Client: A phenylalanine offers its aromatic ring from a strand at this site. The target is a putative metallo-hydrolase/oxidoreductase from Vibrio, and its sequence is: MQVQFEPLVFDGELADFLSQYPQPASSVSLFWLGQAGFLIRYQNQVWLIDPYLSDSLAEKYQGTRFPHIRMMKAPISPDQLAHLSGVFCTHKHTDHMDPATLQPIFRQADDVLLVAPRAESKEAQTRSGLEESKLTLVSDGEHIQLSEFISVYVLPAAHEAIERDEQGNSHFLGYVLDIAIENRKVRVWHSGDSIPFDGLVEQVQKFKPDVALLPVNGRDEARRANGVPGNFHLKEAIEICQQAQIPTLIAHHFGLFEFNTIEPEKICAAAQQNADSISVFPAQLNVEYRLRLRS

The starting design is a 74-residue minibinder: DDDDDDDDLKRFRKELRRILLKLFKENGKGRYVRISASEFIKAFEKNGYSEAFAAASLPEFAMIFVRLLRERRR

Predicted starting complex, target first:
Amino acid sequence: MQVQFEPLVFDGELADFLSQYPQPASSVSLFWLGQAGFLIRYQNQVWLIDPYLSDSLAEKYQGTRFPHIRMMKAPISPDQLAHLSGVFCTHKHTDHMDPATLQPIFRQADDVLLVAPRAESKEAQTRSGLEESKLTLVSDGEHIQLSEFISVYVLPAAHEAIERDEQGNSHFLGYVLDIAIENRKVRVWHSGDSIPFDGLVEQVQKFKPDVALLPVNGRDEARRANGVPGNFHLKEAIEICQQAQIPTLIAHHFGLFEFNTIEPEKICAAAQQNADSISVFPAQLNVEYRLRLRS
Amino acid sequence: DDDDDDDDLKRFRKELRRILLKLFKENGKGRYVRISASEFIKAFEKNGYSEAFAAASLPEFAMIFVRLLRERRR
């Protein structure tokens, strides 16, 4: 393989780690922020995907059948993010497009991008506080250059179904980040919230992602009937990566809300059972997931 | 019998914790600990585990180690 995946465990706060340890040469680092949230660092650029760093959902669903009380603390606050270049949001659900996370970010900086679904322009404006002309609105099938080093290929996602607006833009997106490193690249696939759909494997395998970030909290009829749409089962996420020849899976979207989680020990057991064909990791706080180019 | 299996599992987990705590001490100079995947694998190889086993078990070892870090803060 051209890319080596090397997790590193650290103690202390993420903000202190980022300030004390510069990005190693010829590498990209990923950090889990909880739920579906990831921080991506390359050189002096920091990008977020689907950050949820507040308690907005605890307030929204107070007293309902599915209270959204955090089981894990946010590992970083918006005011601790140095060198932030942009934020990706896969769709408008608040744990993926959180106004209490986004508004402080965009109040503090004028040159930070927000990449969001074109189908959700109004929600992206409301939740970020940005005017439409300052959004980077995208739709599935597009390829957008975002900085000297980072571009994104936009894929649809099926948060139970692919849903399109009147112009054919998908409400739910996945992203394949292309990070140019010297004359080579690293590719990171964040599926957004999705279940399997026809053509998913063929669609993603042509990008040859080095790592997949897939939600594995599963789905059931009780959650669906109560307005909590589901995601991949763990077995489905692993099988998709195996079929698409993706060497590493970081399984996420668990451990934050009791009603919508999976035991990480199940992910570790599956990792051991599948070690011949794929490296599987439960997303964890206090881990740097380092992608380094082989010499 | 069941007692033998339970004792073997307890002995294995105790050895894992010992290896991880030693690794923590060796890398915990000053206020911060940083441990790479290769350092995990080498530590387990020194204790008689194969490279293949250590690599396949890396997610679980990392999870246990992070839990040990949180216990230390108490």

How do they meet?

Consultant: Every structure and binding effect here is computed, and none is measured. That ring is target F281, met by binder L58 and P59. A short binder strand pairs with the target's backbone around V9, and the binder's third helix reaches across to target C268 and E265.

Client: Take a mutant with V to E at position 33, I to E at 35, S to R at 36 and A to P at 56.

Consultant: Binder V33 and I35 make backbone hydrogen bonds to target D11 and V9. S36 only grazes target E6 to L8, and A56 grazes Q272 and A275. Computed binding goes down sharply, with no reliable placement. Acids near target D11 or a proline in the helix could be responsible.

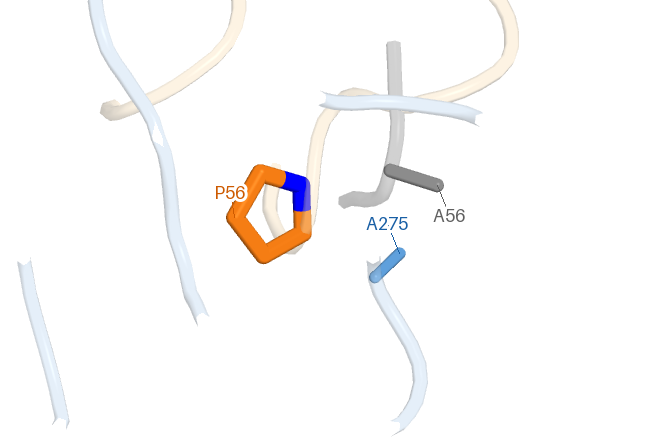
A to P at position 56 near target A275, overlaid on the earlier pose, with the old side chain gray, the new one orange and target residues blue. These views use one predicted model apiece and draw its polar contacts as dashes; only those that persist from model to model count as bonds in the text.

Client: What about V to K at position 66 alone?

Consultant: The valine lightly brushes target V9 and Q284 through V287. Computed binding goes down, and the docking becomes uncertain. Those faint contacts don't explain why.

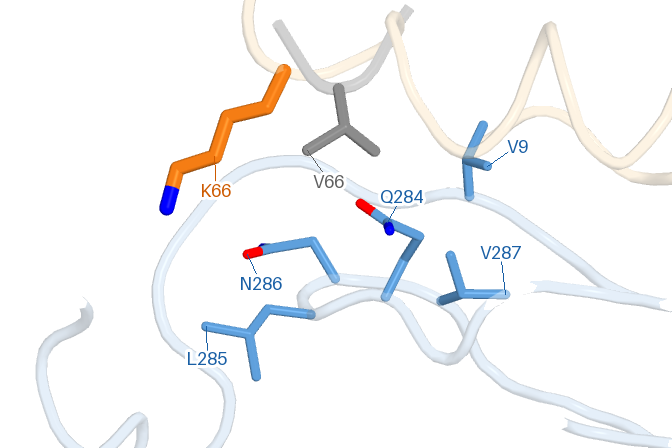
V to K at position 66, with target V9 and Q284 through V287.

Client: And R to V at position 34, A to V at 37, S to T at 38 and R to Q at 67?

Consultant: Binder R34 rests against target L8, F17 and Y21, close to the like-charged R290. A37 touches target P7 and bonds to its backbone, S38 hydrogen-bonds to E6, and R67 forms a salt bridge with E265. Here computed binding goes down, leaving no trustworthy pose. Branched side chains may crowd the strand's end, but no mutation is isolated.

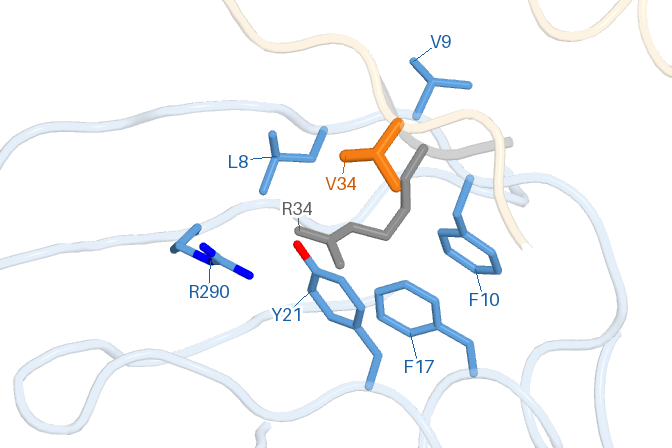
R to V at position 34, with target L8, F17, Y21 and R290.

Client: Suppose the only mutation is R to Y at position 67.

Consultant: That replaces the partner of target E265. Computed binding stays about level. The tyrosine finds no lasting contact, while binder V66 settles against target N286. The salt bridge looks dispensable, and the starting design remains the current lead.

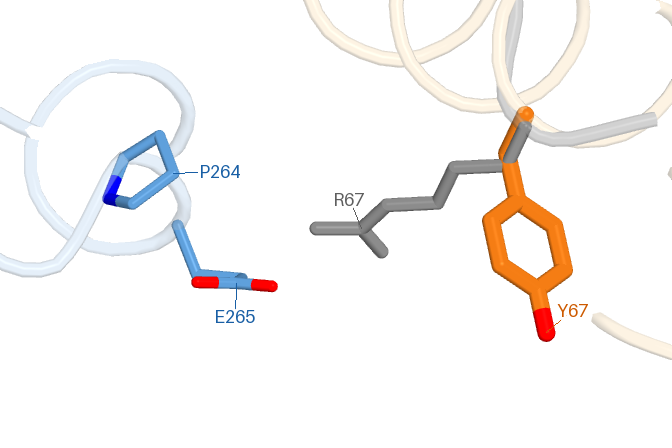
R to Y at position 67, with target P264 and E265.

Client: How about V to T at position 33, R to Y at 34, L to I at 58 and R to Q at 73?

Consultant: V33 bonds to target D11's backbone, R34 covers L8, F17 and Y21, L58 lies against P7 and F281, and R73 skims D11 to E13. Computed binding goes down. Binder Y34 keeps the arginine's packing and adds a hydrogen bond to target E288, but T33 loses the backbone bond, I58 hardly reaches P7 or F281, and Q73 stays marginal. The losses probably outweigh the gain.

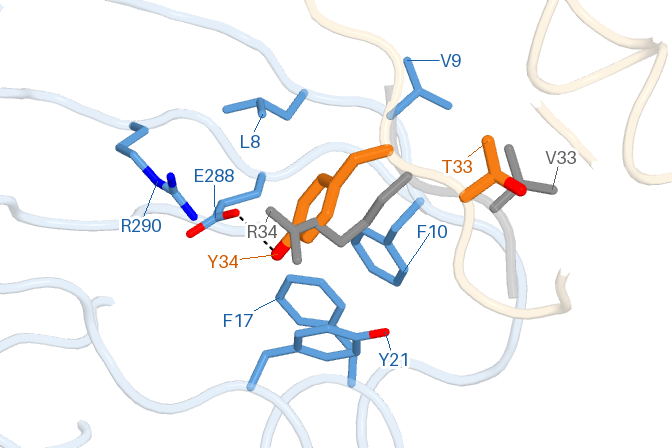
R to Y at position 34 and V to T at 33, with target L8, V9, F17, Y21 and E288.

Client: Then Y to E at position 32, F to I at 40, M to R at 63 and R to Y at 70?

Consultant: Binder Y32 contacts target Q20, F40 contacts V9, and R70 just reaches L285. M63 spans target P264, E265, C268 and Q284. Computed binding goes down a long way, and no dependable complex emerges. Losing two rings and charging position 63 may strip away nonpolar contact.

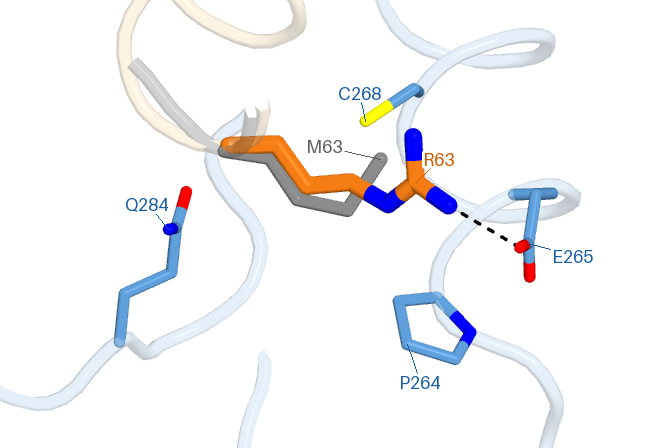
M to R at position 63, with target P264, E265, C268 and Q284.

Client: What happens with A to K at position 37, L to A at 58, A to G at 62 and F to L at 65?

Consultant: A37 and L58 both meet target P7, with L58 also on F281. F65 leans on target V9, which A62 grazes along with Q284. Computed binding goes down steeply, with the binder's position unresolved. Smaller side chains plausibly uncover the hydrophobic patch, and lysine may crowd P7.

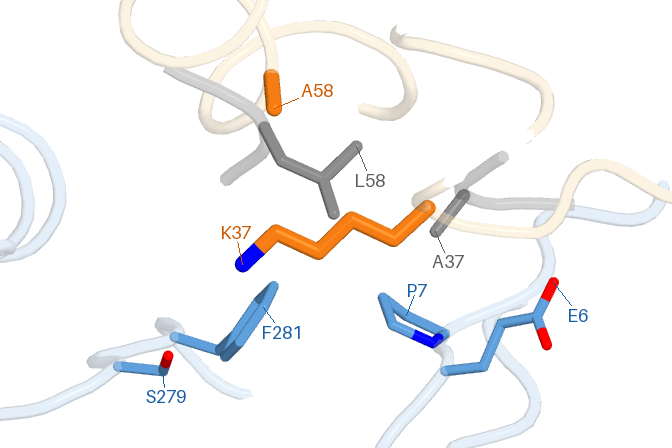
A to K at position 37 and L to A at 58, overlaid on the earlier pose, with target E6, P7 and F281.

Client: Consider F to L at position 24, R to E at 34, E to D at 60 and R to I at 67.

Consultant: Binder F24 has no steady partner on the target. R34 sits near target R290, E60 touches C268, and R67 pairs with E265. Computed binding goes down heavily, without a credible pose. An acid might seem to suit R290, but any benefit is hidden in this combination.

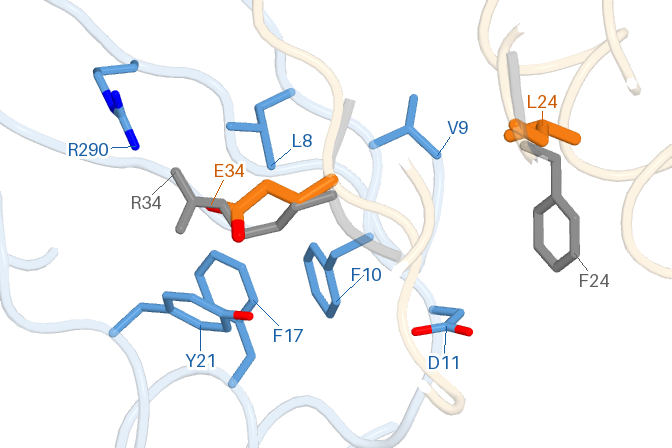
R to E at position 34 and F to L at 24, overlaid on the earlier pose, with target L8, F17, Y21 and R290.

Client: And P to L at position 59 by itself?

Consultant: The proline nestles against target A271 and F281. By a wide margin, computed binding goes down, and the docking is unreliable. Leucine is also hydrophobic, so proline's compact shape or its hold on the helix backbone probably matters.

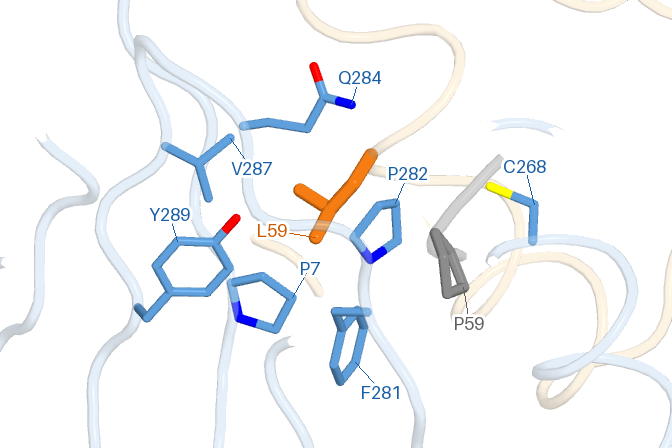
P to L at position 59, with target C268, F281 and P282.

Client: What of R to E at position 34, E to D at 60, A to Q at 62 and M to F at 63?

Consultant: R34 covers target L8, F17 and Y21, E60 and M63 share C268, and A62 skims V9 and Q284. Computed binding goes down greatly, with no convincing placement. The two acidic mutations recur in a losing mutant, though a polar residue at 62 or a rigid ring at 63 could also hurt.

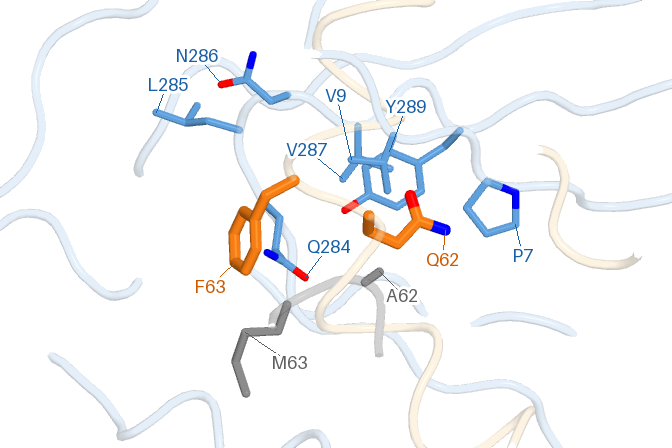
M to F at position 63 and A to Q at 62, overlaid on the earlier pose, with target P7, V9, Q284 and V287.

Client: Take I to N at position 35, S to A at 36, P to A at 59 and M to W at 63.

Consultant: I35 pairs with target V9, S36 brushes E6 to L8, P59 meets A271 and F281, and M63 lies across P264, E265, C268 and Q284. Computed binding goes down severely, and the arrangement is uncertain. Losing the proline is a suspect, as is tryptophan's bulk.

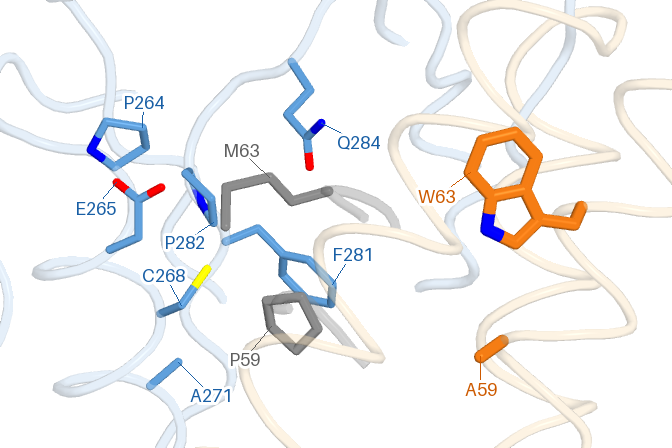
M to W at position 63 and P to A at 59, overlaid on the earlier pose, with target C268, A271, F281 and Q284.

Client: How does A to G at position 37 fare?

Consultant: The alanine presses against target P7 and hydrogen-bonds to its backbone. Computed binding goes up substantially, making this the current lead. Glycine keeps the bond and gives up the packing. Binder V66 now meets target V9, while R34 slips off L8. Removing the methyl may let the backbones sit more comfortably together, which would also fit the losses in mutants carrying valine or lysine here.

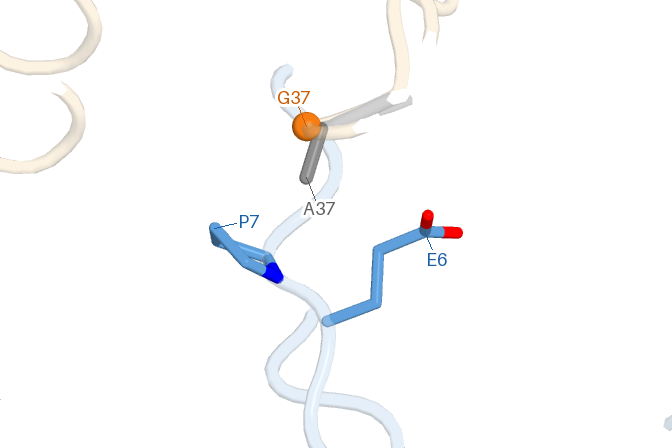
A to G at position 37, with target E6 and P7.

Client: On that lead, what about I to A at position 35, S to T at 36, A to M at 62 and V to K at 66?

Consultant: I35 bonds to target V9's backbone, S36 now rests on L8, V66 contacts V9, and A62 scarcely reaches it. Computed binding goes up, and all four mutations join the current lead. A35 and T36 preserve their predecessors' contacts. M62 reaches target P7, V9, F281 and V287, while K66 lies along V9 and Q284 and hydrogen-bonds to L285's backbone. Binder R34 regains target L8, though P59 loses A271 and M63 loses Q284.

Filling the hydrophobic patch with methionine is an appealing explanation, but no mutant isolates it. Lysine alone lowers computed binding in the starting design, so its value may depend on its neighbours.

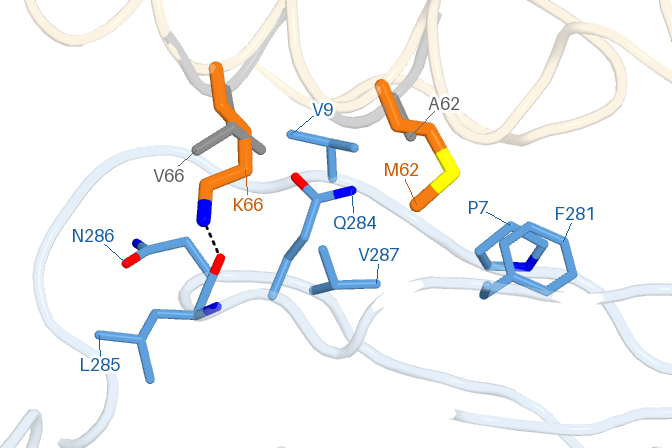
V to K at position 66 and A to M at 62, with target P7, V9, F281, Q284, L285 and V287.

Client: And A to P at position 35, T to V at 36, M to F at 63 and R to E at 73?

Consultant: A35 pairs with target V9, T36 touches L8, M63 covers P264, E265 and C268, and R73 now forms a salt bridge with D11. Computed binding goes down markedly, with no secure pose. Proline lacks the backbone NH used in strand pairing, and glutamate could repel D11, so there are several possible causes.

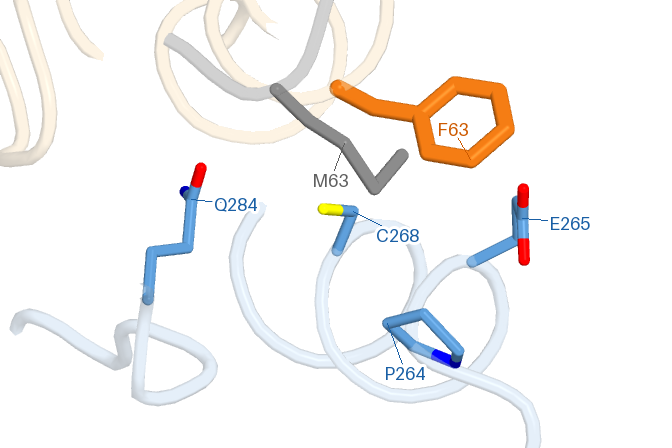
M to F at position 63, overlaid on the earlier pose, with target P264, E265, C268 and Q284.

Client: What about M to I at position 63?

Consultant: The methionine spans target P264, E265 and C268. Computed binding is essentially unchanged, so the current lead stands. Isoleucine keeps C268 and exchanges the other two for Q284. A medium-sized aliphatic side chain seems sufficient.

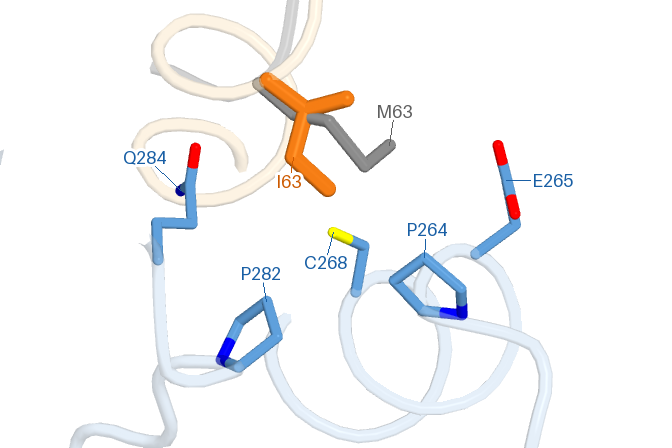
M to I at position 63, with target P264, E265, C268 and Q284.

Client: Which design comes out best overall?

Consultant: The one carrying A35, T36, G37, M62 and K66. Its predicted binding is far above the starting design's, and its interface is modelled with confidence. Its sequence is: DDDDDDDDLKRFRKELRRILLKLFKENGKGRYVRATGSEFIKAFEKNGYSEAFAAASLPEFMMIFKRLLRERRR

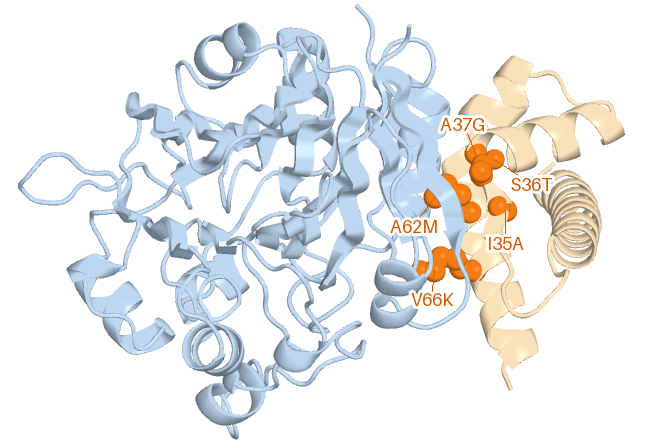
The final complex, with the target pale blue, the binder pale orange and side chains that differ from the start as orange spheres.

Client: So what does this target want from a binder?

Consultant: The predictions favor backbone pairing from binder positions 33, 35 and 37 to target D11, V9 and P7, with glycine at 37 as the clearest single gain. They favor nonpolar cover over target P7, V9, F281 and V287, supplied by binder F40, L58, P59, M62 and F65. Position 63 takes methionine or isoleucine against target C268. At the edges, binder S38 bonds to target E6, R73 pairs with D11 and K66 reaches L285 in this setting, while the salt bridge from 67 appears optional.

They argue against leucine in place of P59. More tentatively, since these mutations come only in groups, avoid larger residues at 37, acids or proline in the pairing strand, shrinking L58, and aromatic or charged residues at 63.